# Mutating a nanobody against a Hahella anti-anti-sigma factor

The target, an anti-anti-sigma regulatory factor from Hahella: MSIDSQHDPEQNRLTLNGELTIYCAAEAKAPLLEHKDIDIDLSQLTELDGAGLQLLILAKRDRGARLVNASEAVNKVFSLTGLADMLE

The starting binder, a 121-residue nanobody: QVQLQESGGGLVQAGGSLRLSCTYSGQTFSLFSMGWFRQAPGKERETVATILLVIDKPQYADAVKGRFTISRDNAKDTVYLEMNSLKPEDTAVYYCASQDLSQPIGEFTNWGQGTQVTVSS

In silico complex, binder last:
């Protein structure tokens, strides 16, 4: 499965659709890390593994991203890893 | 494949301290998380502490918060569990385990052989 990203420059928002996992992390890296201070909309993510979580952590830590509209699947991952406070 | 080796277990009096060590080797570039788990006789294995390696962020089971500390020395490829104020209910076999980036979060797939900790009153 691949991941799709859609950038809305007017809202300064990047929407991710699909599964953010080790199988698509290389494709997702550039869109997630090329913008500064962007809102990353997580409402359409259906799966998140450790590779995907690591990319989101780096986007927030290194690029100032905000992690918004987390789906139930994403909230579960952030709760399991003790990172719920990273979500907006 | 990641290989894990625990050490540091033993017999200690209640109120005492121990430090467990877990050295890791092999294909370690894909490690996401490591943790300590324990299993007392007749009980299910339970999580004690985990550490998220990208930011060295620990998590603890409620029963050990404030008494146990998980930490990592990346130069020595070692994760530690510092156990203080030990109680008889901490008696168990303690296991080190790791989770790779490719596994669902919360699934620890590589396990050590375990080290016995016995806390006497």
């Amino acid at each position: 499965m691949s991941i799709d990203s859609q950038h809305d420059p007017e809202q300064n928002r990047l929407t991710l659709n699909g599964e953010l996992t080790i199988y698509c992390a290389a494709e997702a890296k550039a869109p997630l890390l090329e913008h500064k201070d962007i809102d990353i909309d997580l409402s359409q993510l259906t799966e998140l593994d450790g590779a995907g979580l690591q990319l989101l952590i780096l986007a927030k830590r290194d690029r100032g991203a905000r992690l918004v509209n987390a789906s139930e699947a994403v909230n579960k991952v952030f709760s399991l890893t003790g990172l719920a406070d990273m979500l907006e | 494949q990641v290989q894990l080796q625990e050490s540091g277990g033993g017999l200690v009096q209640a109120g005492g301290s121990l430090r467990l060590s877990c050295t890791y080797s092999g294909q370690t570039f894909s490690l996401f998380s490591m943790g300590w788990f324990r299993q007392a006789p007749g009980k299910e294995r339970e999580t004690v502490a985990t550490i998220l390696l990208v930011i060295d962020k620990p998590q603890y089971a409620d029963a050990v918060k404030g008494r146990f500390t998980i930490s990592r020395d990346n130069a020595k490829d070692t994760v530690y569990l510092e156990m203080n104020s030990l109680k008889p209910e901490d008696t168990a076999v303690y296991y080190c385990a790791s989770q790779d980036l490719s596994q669902p979060i919360g699934e620890f797939t590589n396990w050590g052989q375990g080290t016995q900790v016995t806390v006497s009153s």

The site combined helical target residues, including Gly50, Leu53, Gln54, Val77, Thr81 and Leu83, with loop residues Ile22, Asp49 and Gly82. All three nanobody binding loops met it: CDR1 through Phe32, CDR2 through Leu52, Val54, Lys57 and Gln59, and CDR3 through Leu101, Ser102 and Ile105. Numbering is sequential along each chain, rather than by an antibody scheme.

Every structure and outcome here was computed, and none was measured. Each variant was compared with its parent, the best design up to that point. Mutations always refer to the nanobody.

## CDR2 and CDR3 at the Gly82 and Ala51 backbones

The first variant combined Lys57 to Asn, Leu101 to Phe and Ser102 to Tyr, and it scored below the parent. Lys57 had hydrogen-bonded to the backbone of target Gly82, Leu101 had lain against target Gly50 and Gln54, and Ser102 had touched target Ile22. The variant could not be placed reliably, so neither the shorter side chain nor the new rings could be singled out.

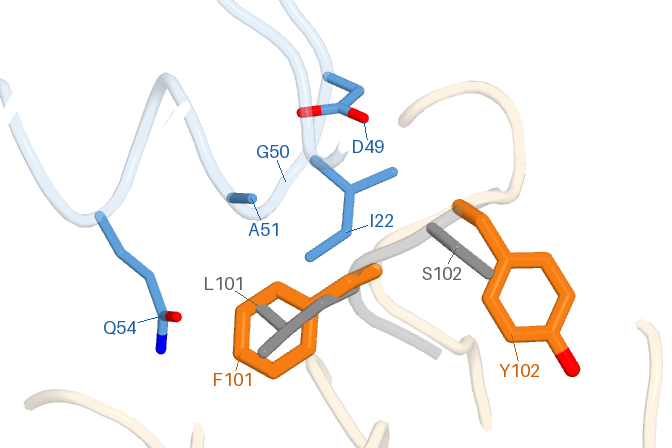
Leu101 to Phe and Ser102 to Tyr near target Ile22, Gly50 and Gln54, with old side chains gray, new ones orange and target residues blue. Throughout, dashed lines are the polar contacts of just the one model drawn; some don't hold up in repeat predictions, and the text doesn't count them.

Lys57 to Tyr alone was predicted to weaken binding. The flexible lysine had reached both the Gly82 backbone and Leu83 of the target. With tyrosine, no dependable complex emerged, perhaps because a rigid ring could not reproduce those contacts in this parent.

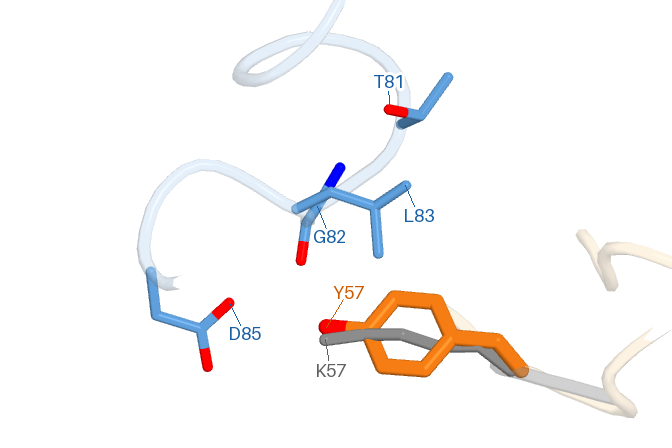
Lys57 to Tyr, overlaid on the parent's pose, beside target Gly82 and Leu83.

Leu101 to Asp gave a poorer predicted binder. Besides covering target Gly50 and Gln54, the leucine had shared a backbone hydrogen bond with target Ala51. The variant's position was uncertain. Burying a carboxylate without a partner is costly, which may explain the result.

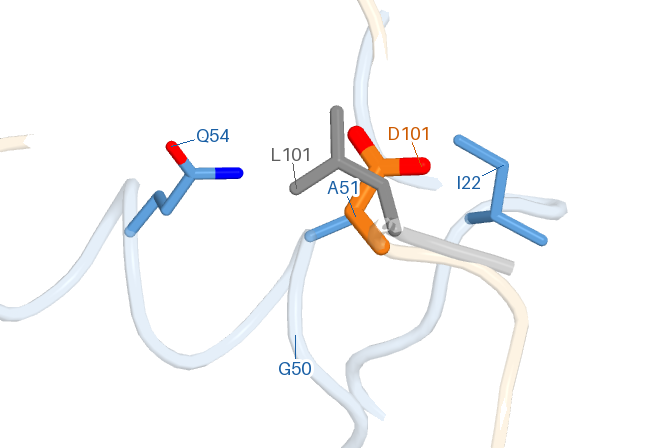
Leu101 to Asp near target Ile22, Gly50, Ala51 and Gln54.

## CDR1 at Gly50 and the neighboring loops

Phe32 to Leu was predicted to strengthen binding, and this variant became the parent. Phenylalanine had touched target Gly50 and Leu53, whereas leucine kept only Gly50, so the local contacts did not explain the gain. Other contacts shifted, however: binder Lys57 now formed a salt bridge with target Asp85, and binder Val54 reached target Ile57 and Arg61.

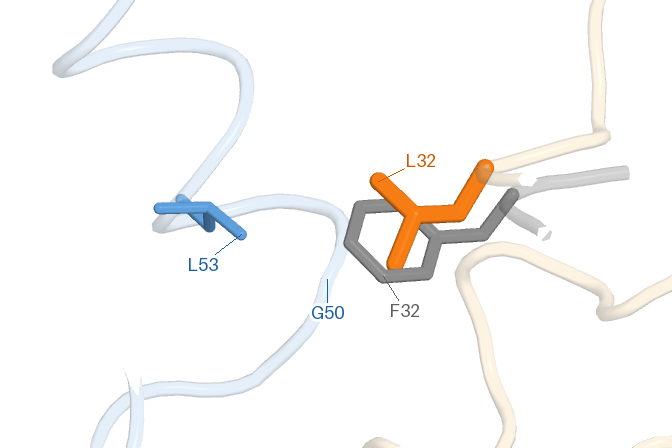
Phe32 to Leu beside target Gly50 and Leu53.

Leu32 to Trp, Val54 to Asp and Phe108 to Tyr together scored far below the new parent. Leu32 had rested on target Gly50, and Val54 against target Gln54 and Ile57, while Phe108 had made no lasting contact. The model found no convincing placement, leaving the share of each mutation unknown.

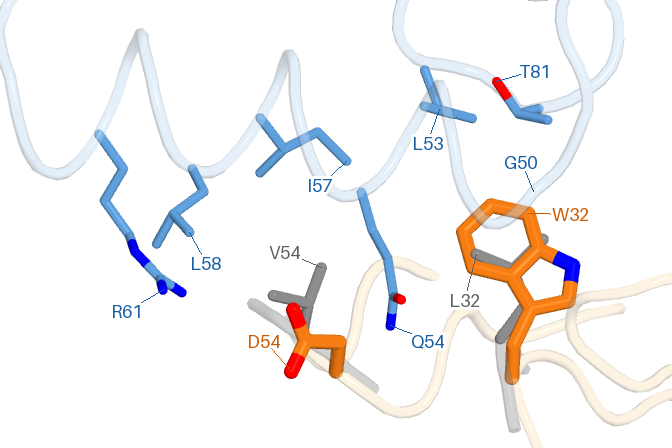
Leu32 to Trp and Val54 to Asp near target Gly50, Leu53, Gln54, Ile57 and Arg61.

For Leu32 to Ile, Leu52 to Gln and Leu101 to Ile, the predicted effect was strongly negative. These leucines had met target Gly50, Leu83 and the Gly50, Ala51 and Gln54 patch, respectively. No reliable pose remained. Isoleucine branches closer to the backbone and glutamine is polar, so either shape or polarity could have mattered.

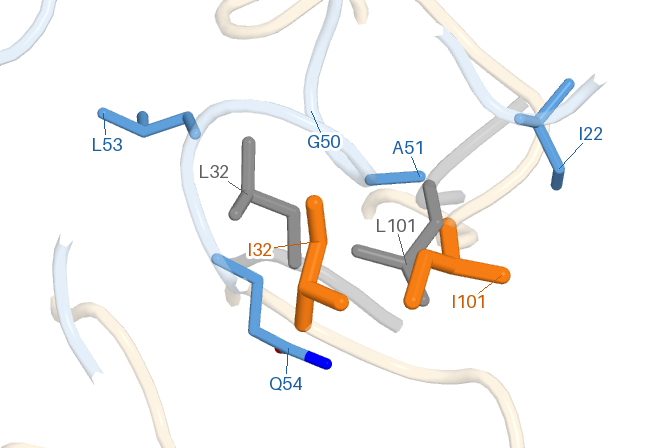
Leu101 to Ile and Leu32 to Ile, overlaid on the parent's pose, near target Gly50, Ala51 and Gln54.

On its own, Val54 to Asp scored below the parent. Valine had nestled against target Gln54 and Ile57, with its backbone hydrogen-bonded to target Arg61. Aspartate only grazed Gln54 and Arg61. In this pose, it apparently gave up nonpolar contact without gaining a salt bridge to the arginine.

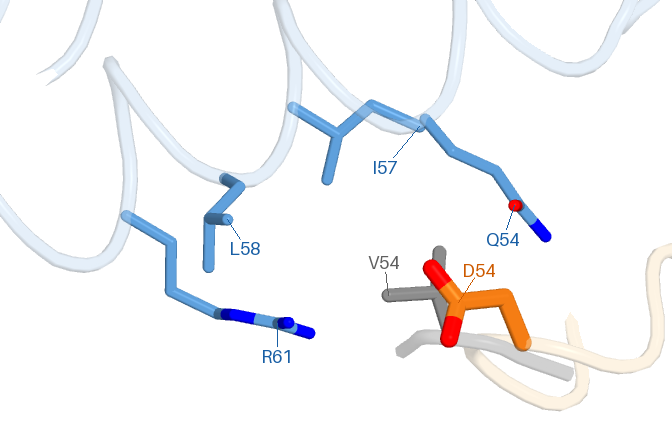
Val54 to Asp near target Gln54, Ile57, Leu58 and Arg61.

A variant carrying Ile55 to Ser, Lys57 to Tyr and Leu101 to His was a much poorer predicted binder. Ile55 had touched target Ile57, Lys57 had paired with target Asp85, and Leu101 had covered target Gly50, Ala51 and Gln54. Removing a charge and two aliphatic side chains may have cost too much at once, as the complex could no longer be modelled with confidence.

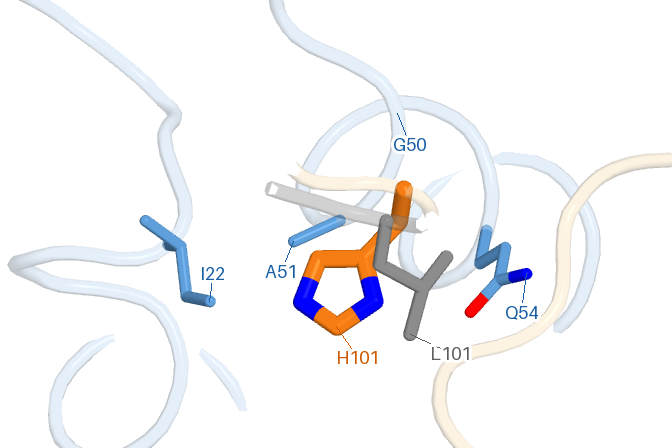
Leu101 to His near target Ile22, Gly50, Ala51 and Gln54.

## The surface from Val77 to Leu83

Ile105 to Tyr was predicted to weaken binding sharply. The CDR3 isoleucine had sat against target Val77 and Leu80, both nonpolar. Tyrosine yielded no trustworthy pose, possibly because its long, hydroxyl-tipped ring suited that surface poorly.

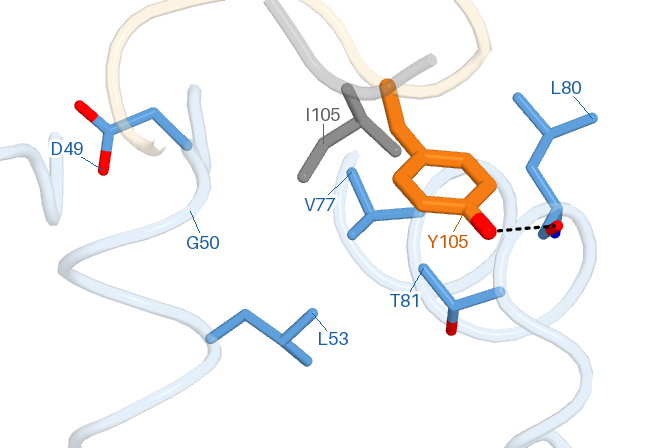
Ile105 to Tyr near target Asp49, Val77, Leu80 and Thr81.

Leu52 to Ser, Lys57 to Arg and Ile105 to Glu had a large negative predicted effect, and the binder's placement was unresolved. Arginine retained the charge that had paired with target Asp85. The other mutations put polar groups where hydrocarbon had met target Leu83, Val77 and Leu80, making them plausible but unproven causes.

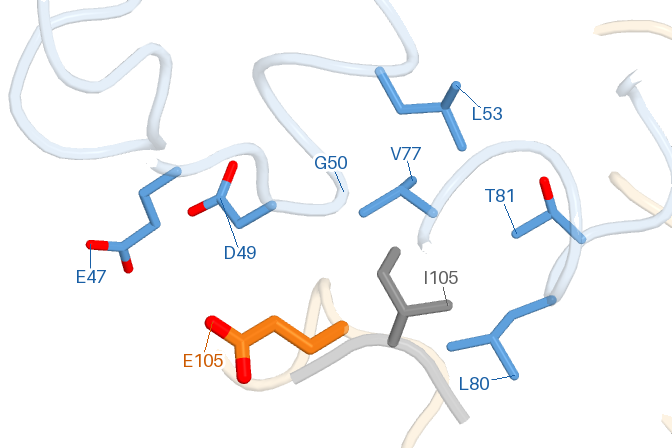
Ile105 to Glu, overlaid on the parent's pose, near target Asp49, Val77 and Leu80.

The combination of Leu52 to Ala, Ile55 to Val and Gln59 to Glu scored far below the parent. It trimmed the side chains touching target Leu83 and Ile57 and added a charge where Gln59 had skimmed target Ser79 through Gly82. No credible complex was found, so lost packing and added charge could not be separated.

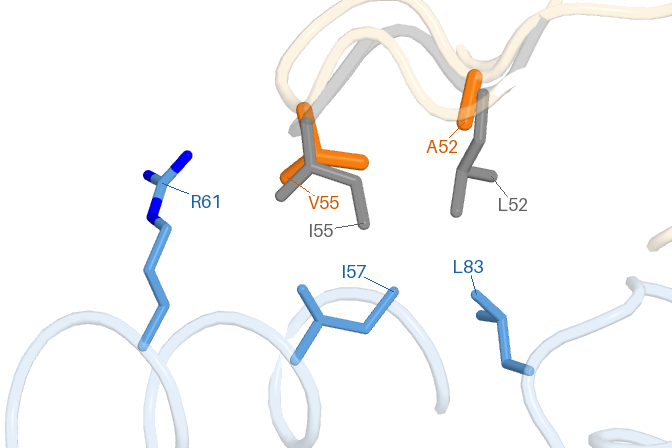
Ile55 to Val and Leu52 to Ala, overlaid on the parent's pose, near target Ile57, Arg61 and Leu83.

Leu31 to Phe, Leu32 to Ala and Ile105 to Phe made a poorer predicted binder. Phe105 traded target Leu80 for Asp49, Gly50, Leu53 and Thr81 while keeping Val77. However, Ala32 only brushed target Gly50, position 31 lost its faint contact with target Gln54, and binder Leu101 lost Gln54 too. A ring could thus be accommodated at 105, but its broader contact did not appear to offset the losses.

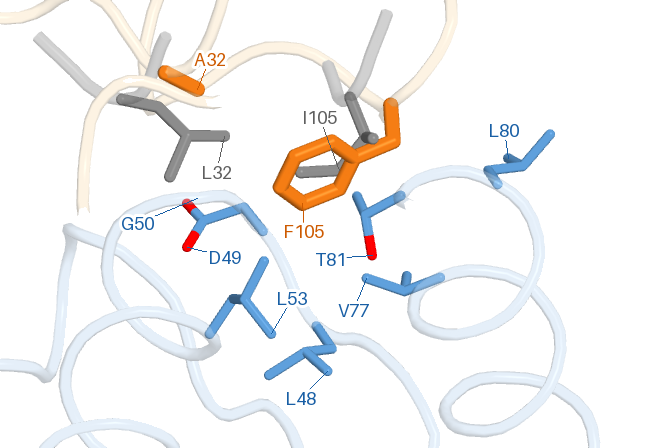
Ile105 to Phe and Leu32 to Ala near target Asp49, Gly50, Leu53, Val77 and Thr81.

## The helix carrying Gly50, Gln54 and Ile57

Leu32 to Trp, Lys57 to Tyr and Gln103 to Gly scored far above the parent, and all three were carried forward. Trp32 covered target Leu53 as well as Gly50, whose lack of a side chain leaves room for a flat ring. Tyr57 exchanged target Leu83 and the Asp85 salt bridge for nonpolar contacts with target Ile57 and Met86. Position 103 made no stable contact before or after.

CDR2 also resettled. Binder Leu52 moved from target Leu83 to Gln54, and the backbones of binder Val54 and Ile55 hydrogen-bonded to that glutamine. Meanwhile, Val54 left target Ile57, and Leu101 left target Gln54. Both aromatic mutations had appeared in poorer variants, so the gain probably depended on the combination, perhaps aided by glycine's flexibility.

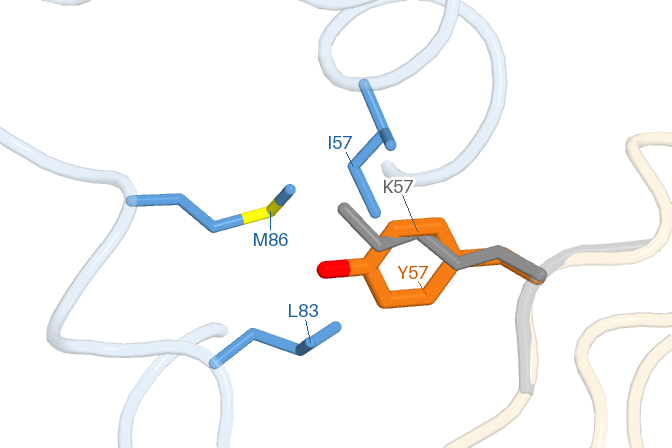
Lys57 to Tyr, with the old binder overlaid on the new pose, beside target Ile57, Leu83 and Met86.

Trp32 to Leu, Gln99 to Ala and Asp100 to Arg were predicted to weaken binding greatly, and they left no well-defined pose. Only Trp32 had held steady contacts, with target Gly50 and Leu53. Losing its ring may have mattered, but the other mutations could have reshaped CDR3.

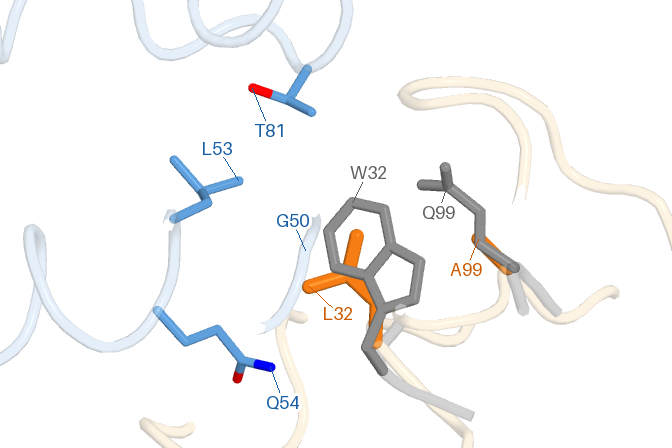
Trp32 to Leu and Gln99 to Ala near target Gly50, Leu53, Gln54 and Thr81.

With Trp32 to Tyr, Gly103 to Val and Ile105 to Ser, the predicted effect was strongly negative. The variant altered the ring over target Gly50 and Leu53, restricted the CDR3 backbone, and shrank the side chain touching target Asp49 and Val77. Any of these could account for its uncertain placement.

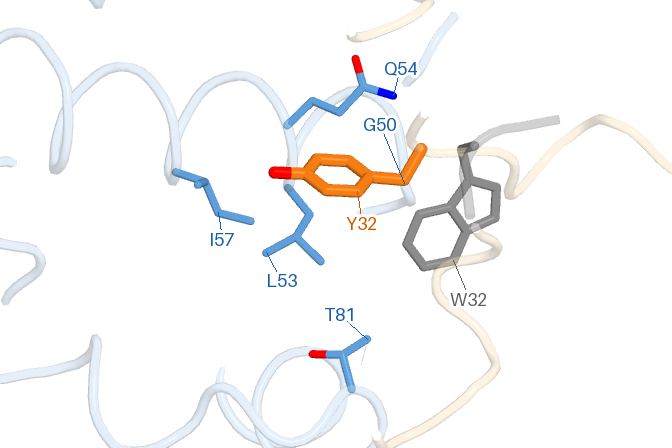
Trp32 to Tyr near target Gly50, Leu53 and Gln54.

Gly106 to Asn produced a much poorer predicted binder. This CDR3 glycine had only lightly touched target Leu80 and Thr81, yet replacing it left the pose undetermined. There may have been no room for a side chain, or the loop may have needed glycine's backbone freedom.

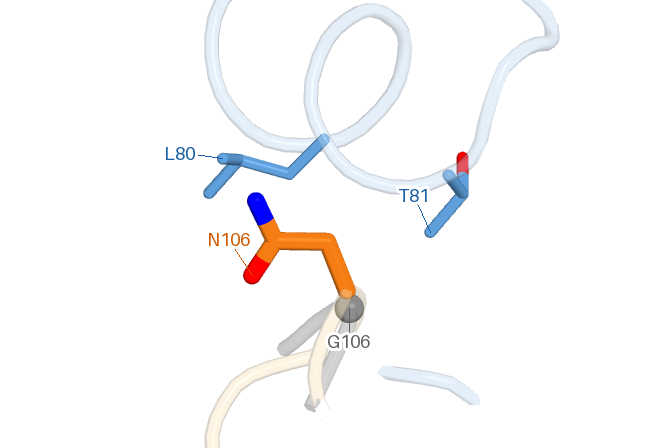
Gly106 to Asn, overlaid on the parent's pose, beside target Leu80 and Thr81.

Leu52 to Val scored far below the parent. Leucine had leaned against target Gln54, and the valine variant could not be positioned reliably. Although equally nonpolar, valine is shorter and branches earlier, suggesting that reach and shape mattered here.

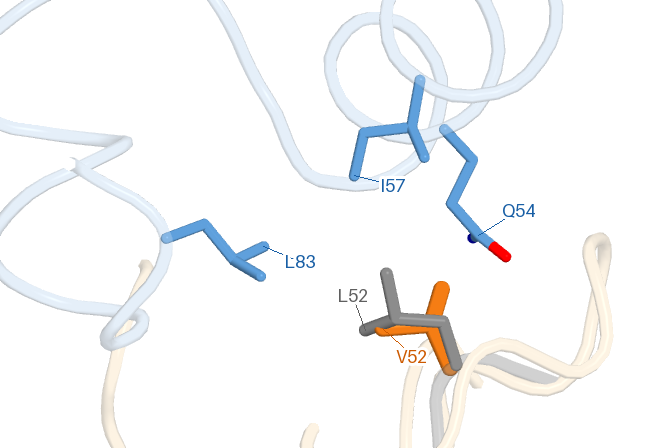
Leu52 to Val, overlaid on the parent's pose, near target Gln54, Ile57 and Leu83.

Val54 to Asp was predicted to strengthen binding in this parent, and it was kept. Aspartate preserved valine's close contact and backbone hydrogen bond with target Gln54 and added a side-chain hydrogen bond to it, although binder Ile55 lost its own bond there. The same mutation had scored below the earlier parent. The likely difference was the resettled CDR2, where valine no longer touched target Ile57 and a carboxylate could meet the glutamine's amide.

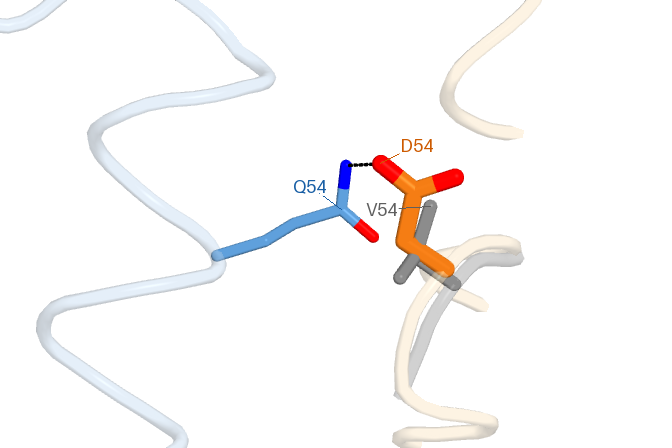
Val54 to Asp beside target Gln54.

## What this target wants from a binder

That last variant was the best overall, a far better predicted binder than the start, with a confidently modelled interface. It carried Phe32 to Trp, Val54 to Asp, Lys57 to Tyr and Gln103 to Gly.

Its sequence: QVQLQESGGGLVQAGGSLRLSCTYSGQTFSLWSMGWFRQAPGKERETVATILLDIDYPQYADAVKGRFTISRDNAKDTVYLEMNSLKPEDTAVYYCASQDLSGPIGEFTNWGQGTQVTVSS

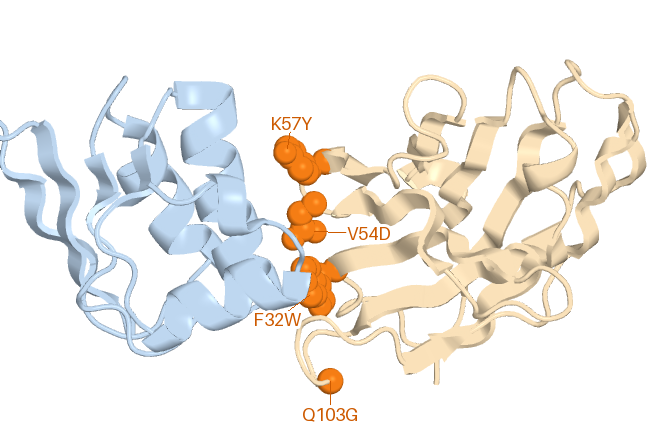
The final complex, with the target pale blue, the binder pale orange and side chains that differ from the start as orange spheres.

The predictions favored a CDR2 gathered around target Gln54, with Leu52 against it, hydrogen bonds from the binder's Leu53 backbone and Asp54, and Ile55 extending to target Ile57, Leu58 and Arg61. Binder Gln59 bonded to the target's Gly82 backbone. Aromatic side chains were favored as a set with Gly103: Trp32 over target Gly50 and Leu53, and Tyr57 against target Ile57 and Met86. In CDR3, aliphatic side chains were preferred, with Leu101 across target Ile22 and Asp49 through Ala51, and Ile105 against target Asp49, Val77 and Thr81.

Single mutations argued against shortening Leu52, placing a negative charge at 101, putting tyrosine at 105 or giving Gly106 a side chain. Asp54 and Tyr57 were favored only in the right company, so the predictions supported judging each side chain in the pose its neighbors created.